How does a protein grip a helical surface on which charged side chains crowd around a few greasy ones? Burying the nonpolar groups is favorable, but any charge that loses its water along the way needs a new partner. That is the problem posed by this site on heat shock cognate 70 from Venturia, whose sequence here may be just one domain. The binder is a nanobody (VHH), with loops called CDR1, CDR2 and CDR3 mounted on a framework.

Target sequence: MNRLPSGRINYLIRENEDYENEDGIEAERQQAKNRLEDYVHKLRDSIDDPAMNKKIGAGDKAKLYNQVVDVIAWLDGGSEMASSETYAKKKQELEDIAVPMIGRL

Starting nanobody: QVQLVESGGGLVQAGGSLRLSCAASGFTGPVPNLAWYRQAPGKEREWVAAIFLEFSQIKYADSVKGRFTISRDNAKNTVYLQMNSLKPEDTAVYYCYVRSGGKYWGQGTQVTVSA

Here is the predicted structure of the unmutated complex.
Amino acid sequence: MNRLPSGRINYLIRENEDYENEDGIEAERQQAKNRLEDYVHKLRDSIDDPAMNKKIGAGDKAKLYNQVVDVIAWLDGGSEMASSETYAKKKQELEDIAVPMIGRL
Amino acid sequence: QVQLVESGGGLVQAGGSLRLSCAASGFTGPVPNLAWYRQAPGKEREWVAAIFLEFSQIKYADSVKGRFTISRDNAKNTVYLQMNSLKPEDTAVYYCYVRSGGKYWGQGTQVTVSA
């Protein structure tokens, strides 16, 4: 099959790449949001479980719980236009506090 | 088998008050965290307030701070939303929501605030 003219091929590729980029950016944003939501709710469930948290000091537990609650409230009420990088940063900040205390989930 | 049932909605004049209830069943123990959401006609559902199990943690949307108070009665496994100084823009169906092992919504209760 003969090649299409180079200019037409580039136009079709660019238009498709622009569409895929917008969908890809939004998909990455939603995935990052979902990963944070899943993590923070699992974390809250773990802290609410008395068997999990008996070895954590009360001050450390309260500090982690406050961060968890702040992130949940942010997700529910204030995050609609946040970037995937922002969601990932918040997840990492939670992990930096939580993993030393209770391990990875 | 988790069920959430809202009640307490109704028609009220601006400046008035209503108290919503969300009765929860099917949990082994106190309701974990519970949130109230609302949805006005033609708009997306929006978060209103949440109460958490530990450390007396409560959060409110900016639009309702100072007017709404969320509380819980663990013996009845019920969460309340006291709504004071109501405005027409508070008109919506109010839903309670729990995320714990799954995502559970109540059926909703209508709140209508007339001018």

Numbering runs sequentially along each chain and follows no antibody scheme. All structures are computed, and every binding outcome is inferred from them without measurement.

At the start, CDR2 lies across the target's Tyr65, Val69 and Ile72, while CDR1 and CDR3 meet its Arg44. The framework residue Trp47 rests against target Asp76 and Gly77. Each variant makes one mutation in the running best, initially this starting design.

## Variant 1: Leu53→Ile

Problem: What does Leu53→Ile, a swap between isomers in CDR2, do?

Solution: It gives a much poorer predicted binder. Leu53 packs against the target's Asp48, whereas the isoleucine variant cannot be placed reliably on the target. Isoleucine branches right beside the backbone, which may crowd the loop or alter its shape.

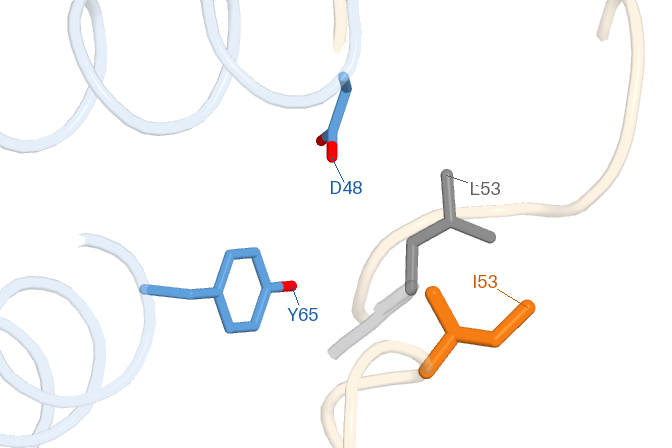
Leu53→Ile near target Asp48 and Tyr65, with the old side chain gray, the new one orange and target residues blue. Throughout, dashed lines are the polar contacts of just the one model drawn; only those that persist from model to model count as bonds in the text.

## Variant 2: Arg99→Thr

Problem: How does Arg99→Thr in CDR3 fare?

Solution: Predicted binding is far poorer. Arg99 forms a salt bridge with target Asp38, lies against His41 and makes a hydrogen bond involving backbone with Arg44. With threonine, no dependable pose emerges. Its small side chain probably cannot cover the surface that arginine does.

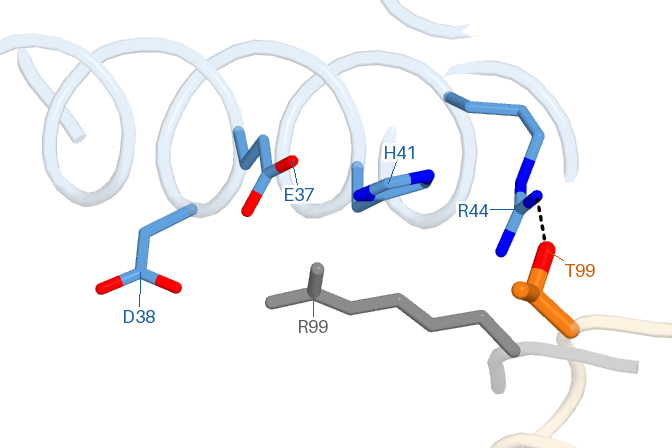
Arg99→Thr with target Glu37, Asp38, His41 and Arg44.

## Variant 3: Arg99→His

Problem: What about a ring at the same position, Arg99→His?

Solution: This is about as good a predicted binder as the running best, which stays in place. The Asp38 salt bridge goes, but histidine packs against target Glu37 and His41, hydrogen-bonds to His41 and keeps the backbone bond with Arg44.

Elsewhere, binder Lys103 pairs with Glu37, and binder Pro32 packs against Arg44 as Asn33 and Phe52 stop doing so. These gains and losses seem to balance.

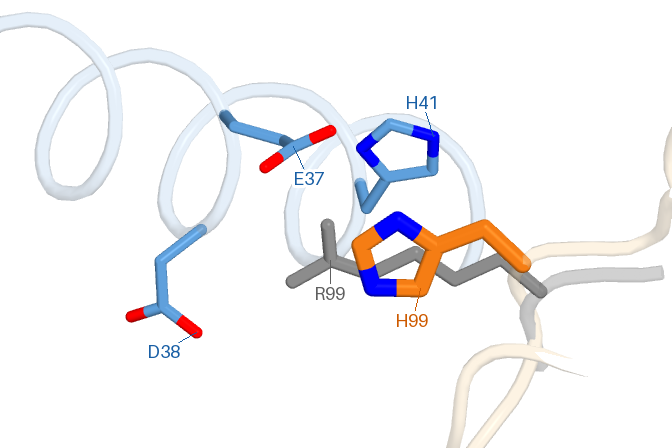
Arg99→His with target Glu37, Asp38 and His41.

## Variant 4: Phe52→Leu

Problem: What follows from Phe52→Leu, an aromatic-to-aliphatic change in CDR2?

Solution: The result is a much poorer predicted binder. Phe52 sits among the target's Arg44, Tyr65, Val69 and Ile72, and replacing it leaves the complex without a trustworthy arrangement. Leucine is greasy too, but probably lacks the breadth to span this patch, and it has no aromatic face to offer arginine or tyrosine.

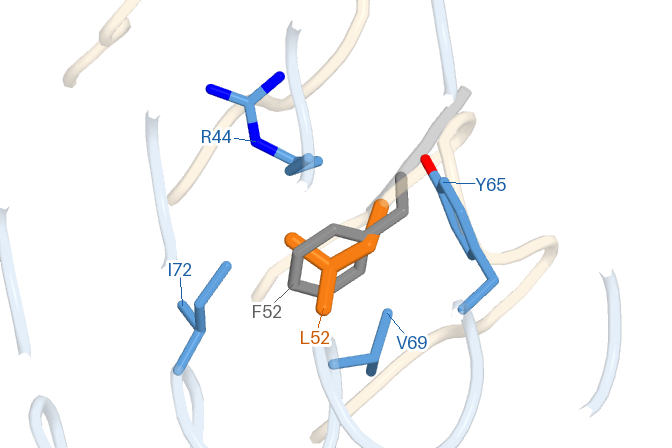
Phe52→Leu, laid onto the earlier design's pose, with target Arg44, Tyr65, Val69 and Ile72.

## Variant 5: Arg99→Lys

Problem: How does Arg99→Lys, which keeps the positive charge in CDR3, compare?

Solution: Lysine makes a far poorer predicted binder. It could in principle inherit arginine's salt bridge to target Asp38, yet the variant has no convincing pose. Arginine and histidine both end in flat, hydrogen-bonding groups, which lysine and threonine lack. Lying against target His41 may therefore matter more than charge.

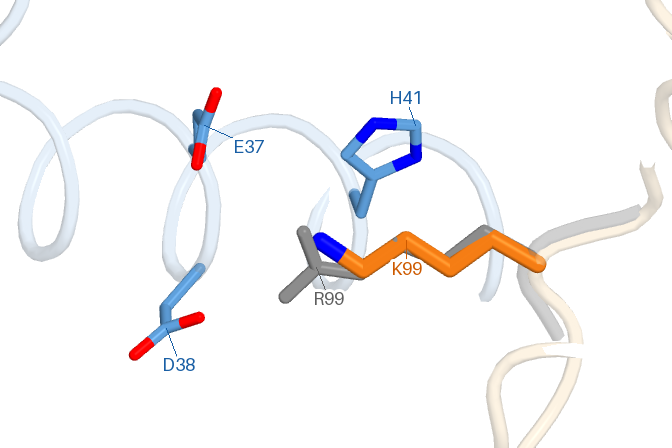
Arg99→Lys, laid onto the earlier design's pose, with target Glu37, Asp38 and His41.

## Variant 6: Asn33→Tyr

Problem: What does the larger side chain of Asn33→Tyr do in CDR1?

Solution: Predicted binding is essentially unchanged, and Asn33 is retained. Asparagine packs against and hydrogen-bonds to target Arg44. Tyrosine gives up that bond, but packs against His41, Arg44 and Ile72 and hydrogen-bonds to Asp76. Binder Trp47 also gains a hydrogen bond to Asp76, and binder Gly101 a backbone one with target Asp45. The cost of burying polar groups may offset the wider contact.

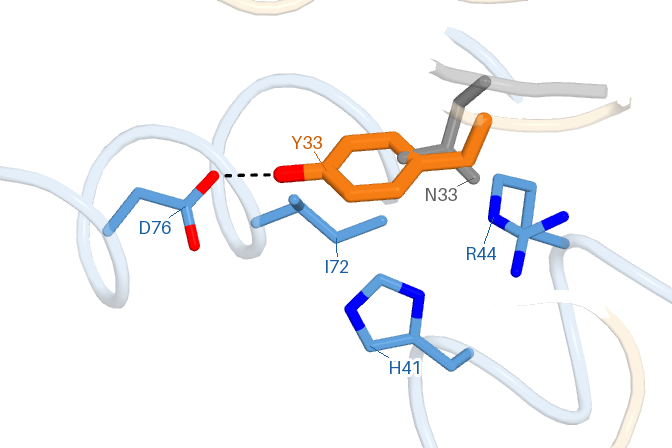
Asn33→Tyr with target His41, Arg44, Ile72 and Asp76.

## Variant 7: Phe55→Ser

Problem: Where does Phe55→Ser in CDR2 leave the design?

Solution: It becomes a much poorer predicted binder. The phenylalanine ring covers target Lys61, Ala62 and Tyr65, while the serine variant finds no reliable placement. A small polar group presumably cannot replace a ring against the carbon-rich parts of these residues.

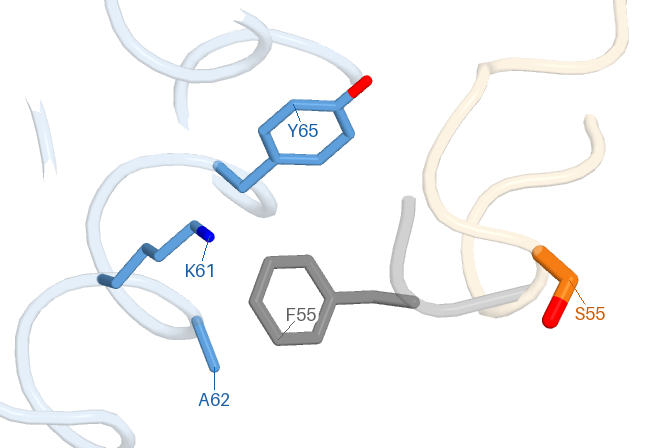
Phe55→Ser, laid onto the earlier design's pose, with target Lys61, Ala62 and Tyr65.

## Variant 8: Lys59→Phe

Problem: What happens when Lys59→Phe trades a CDR2 charge for a ring?

Solution: Predicted binding falls sharply. Lysine lays its carbon chain on target Val69 and Ala73 and ends in a salt bridge to Asp70. With phenylalanine, the pose is uncertain. A ring might suit the nonpolar residues, but would leave the aspartate without its partner.

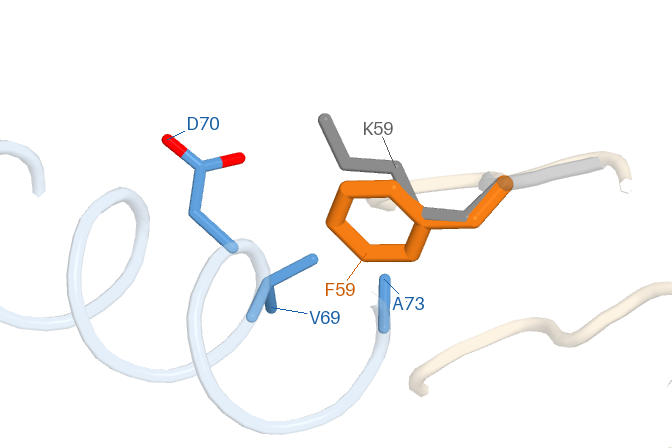
Lys59→Phe, laid onto the earlier design's pose, with target Val69, Asp70 and Ala73.

## Variant 9: Gly101→Arg

Problem: What is the effect of Gly101→Arg in CDR3?

Solution: This variant is a better predicted binder and becomes the running best. Gly101 only grazes target Asp45, and arginine makes no persistent contact with the target, so the contacts do not explain the gain. A less flexible loop or longer-range attraction to the acidic surface could contribute, but both are guesses.

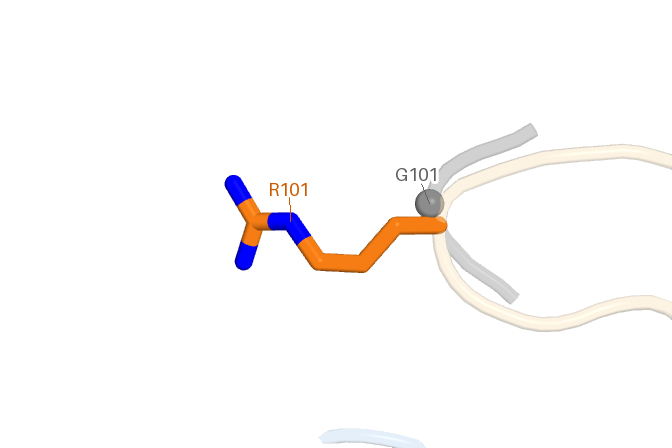
Gly101→Arg, with no target residue close enough to be drawn.

## Variant 10: Lys59→Arg

Problem: With Arg101 in place, how does Lys59→Arg in CDR2 do?

Solution: Arginine gives a better predicted binder, and the running best now carries both Arg59 and Arg101. Like lysine, it packs against target Val69 and Ala73 and pairs with Asp70. It also hydrogen-bonds to both the side chain and the backbone of target Asn66, while binder Gln57 loses its own bond to that residue. Arginine's forked tip can donate hydrogen bonds in several directions, which probably lets it serve Asn66 and Asp70 together.

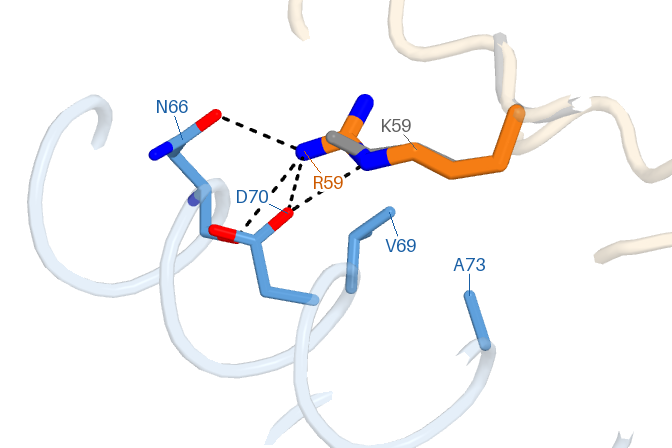
Lys59→Arg with target Asn66, Val69, Asp70 and Ala73.

## Variant 11: Pro32→Ser

Problem: How does the design respond to Pro32→Ser in CDR1?

Solution: It is a far poorer predicted binder than the running best. Pro32 merely brushes target Arg44 and Asp48, yet the serine variant has no credible pose. So little contact hardly explains the loss. Proline restricts the backbone, and may hold the loop in a shape that presents neighboring Asn33 to the target.

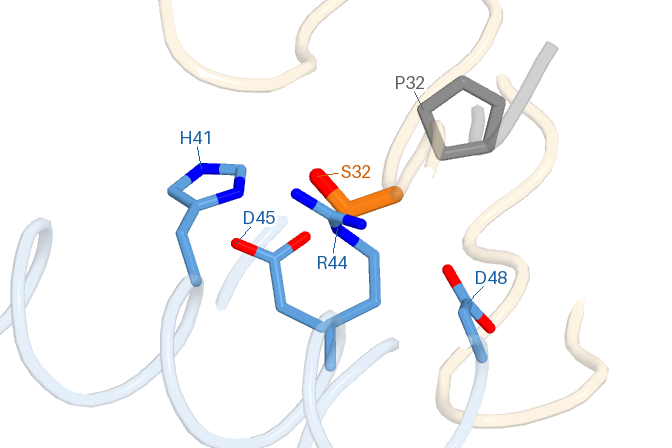
Pro32→Ser, laid onto the earlier design's pose, with target His41, Arg44, Asp45 and Asp48.

## Variant 12: Leu53→Asn

Problem: What comes of Leu53→Asn, a polar group of similar outline in CDR2?

Solution: The variant is a poorer predicted binder, though the drop is smaller than with isoleucine. Leucine's packing against target Asp48 gives way to glancing contact with Asp48 and Tyr65. Asparagine branches at the same carbon as leucine, so it may preserve the loop's shape while filling the space less well.

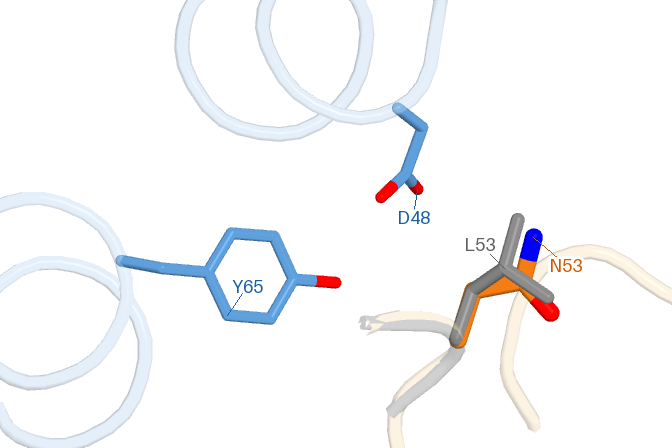
Leu53→Asn with target Asp48 and Tyr65.

## Variant 13: Leu53→Val

Problem: And what of a smaller nonpolar residue there, Leu53→Val?

Solution: Predicted binding is much poorer. Valine loses leucine's packing against target Asp48 and makes no lasting contact of its own. The interface also shifts: binder Asn33 and Phe52 let go of target Arg44, while Phe55 picks up Arg44, Ile47 and Val69. Valine shares isoleucine's branch beside the backbone, strengthening the suspicion that this shape unsettles CDR2.

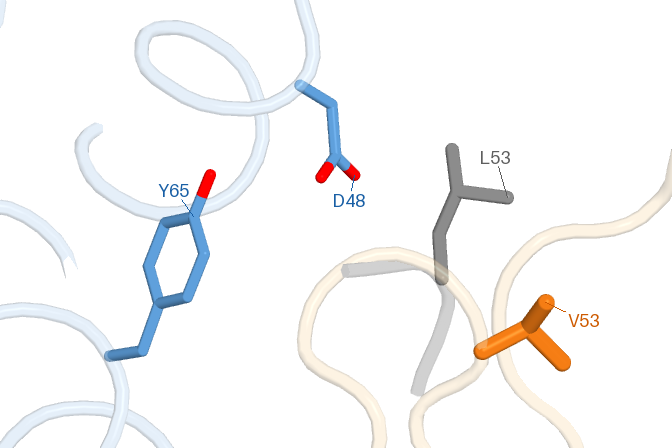
Leu53→Val with target Asp48 and Tyr65.

## Variant 14: Arg59→Thr

Problem: How does shortening a CDR2 side chain with Arg59→Thr turn out?

Solution: Threonine yields a much poorer predicted binder, with no well-defined pose. Arg59 reaches over target Val69 and Ala73 and engages Asn66 and Asp70. Threonine can hydrogen-bond, but it is uncharged and probably too short to do the same.

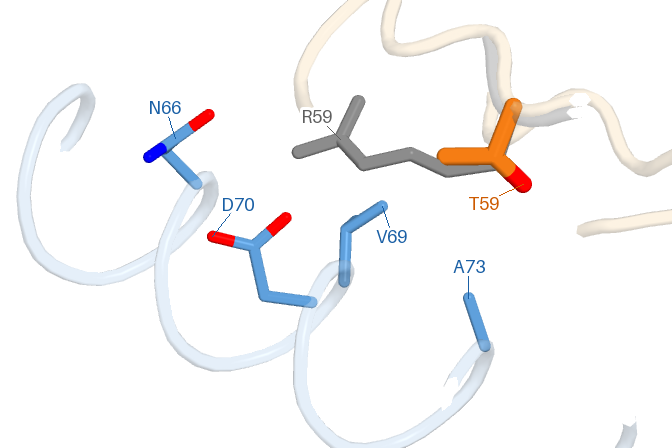
Arg59→Thr, laid onto the earlier design's pose, with target Asn66, Val69, Asp70 and Ala73.

## Variant 15: Arg59→His

Problem: What does Arg59→His do at this CDR2 position?

Solution: The outcome is a far poorer predicted binder. Arginine's network with target Asn66 and Asp70 gives way to an unreliable pose. Histidine is shorter and mostly neutral at physiological pH, so it is probably a weak partner for Asp70. A swap tolerated at binder position 99 need not transfer to another environment.

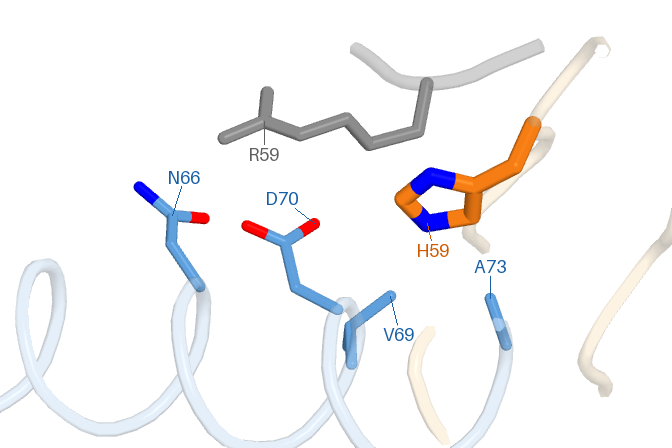
Arg59→His with target Asn66, Val69, Asp70 and Ala73.

## Variant 16: Arg59→Met

Problem: How does a long, flexible, neutral side chain fare in Arg59→Met?

Solution: This too is a much poorer predicted binder, and its placement is uncertain. Methionine could plausibly cover target Val69 and Ala73, but cannot reproduce arginine's bonds to Asn66 and Asp70. Of the residues tried here, only lysine and arginine hold up, suggesting a need for both reach and positive charge.

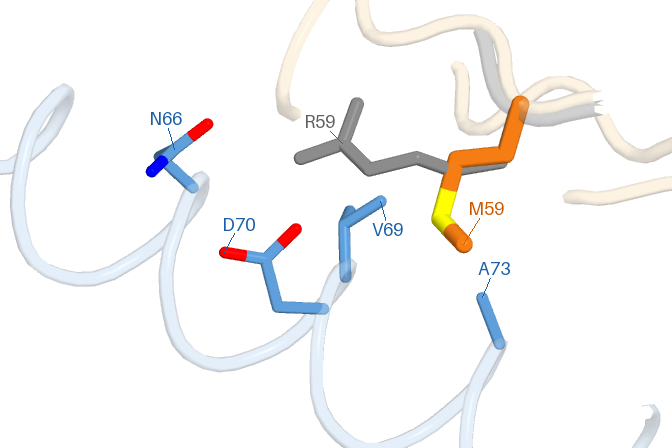
Arg59→Met, laid onto the earlier design's pose, with target Asn66, Val69, Asp70 and Ala73.

## Variant 17: Phe55→Tyr

Problem: What does the added hydroxyl of Phe55→Tyr do in CDR2?

Solution: The variant is neither a better nor a poorer predicted binder to any clear degree, so Phe55 stays. Tyrosine covers the same target residues, Lys61, Ala62 and Tyr65, and gains no hydrogen bond. Set beside the serine result, this suggests that the ring does the work.

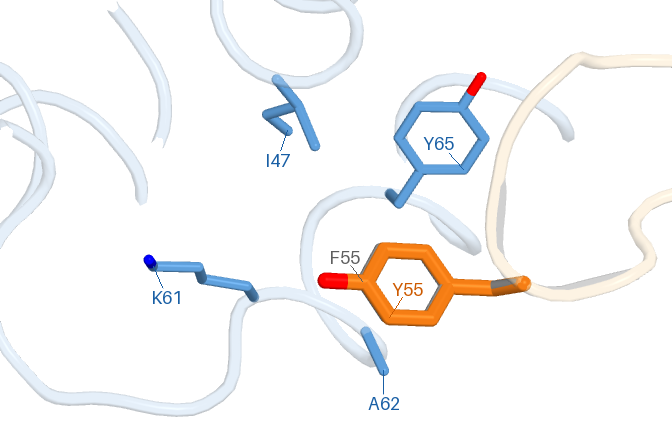
Phe55→Tyr with target Ile47, Lys61, Ala62 and Tyr65.

## What this target wants

The best design overall carries Gly101→Arg and Lys59→Arg. It is a far better predicted binder than the starting nanobody, and its interface is modelled with confidence.

Final nanobody: QVQLVESGGGLVQAGGSLRLSCAASGFTGPVPNLAWYRQAPGKEREWVAAIFLEFSQIRYADSVKGRFTISRDNAKNTVYLQMNSLKPEDTAVYYCYVRSRGKYWGQGTQVTVSA

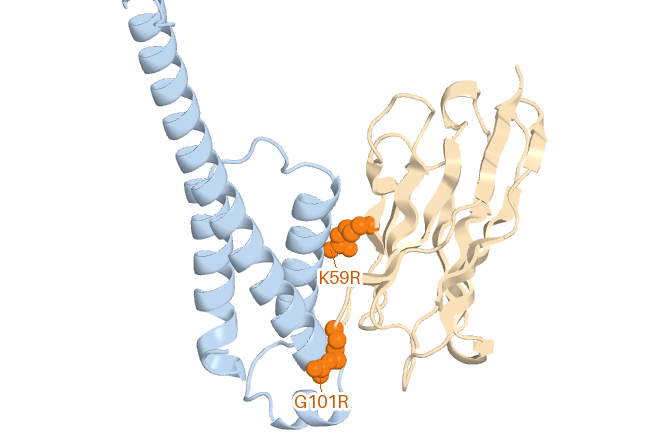
The final complex, with the target pale blue, the binder pale orange and side chains that differ from the start as orange spheres.

The predictions favor an interface carried largely by CDR2. Binder position 52 does best with phenylalanine against target Arg44, Tyr65, Val69 and Ile72, and position 55 with phenylalanine or tyrosine over Lys61, Ala62 and Tyr65. Position 53 prefers leucine against Asp48. Position 59 needs a long, positive side chain that covers Val69 and Ala73 and pairs with Asp70, ideally arginine, which also engages Asn66.

In the other loops, they favor a flat, polar group at binder position 99, either arginine or histidine, against target His41. Position 33 accepts asparagine or tyrosine beside Arg44. Proline at 32 and arginine at 101 are preferred despite little direct contact.

The predictions argue against shrinking the aromatic residues, branching next to the backbone at 53, removing the charge at 59 or loosening the loop at 32. They also warn against trusting a swap because it looks conservative: arginine improves on lysine at 59, while lysine cannot stand in for arginine at 99.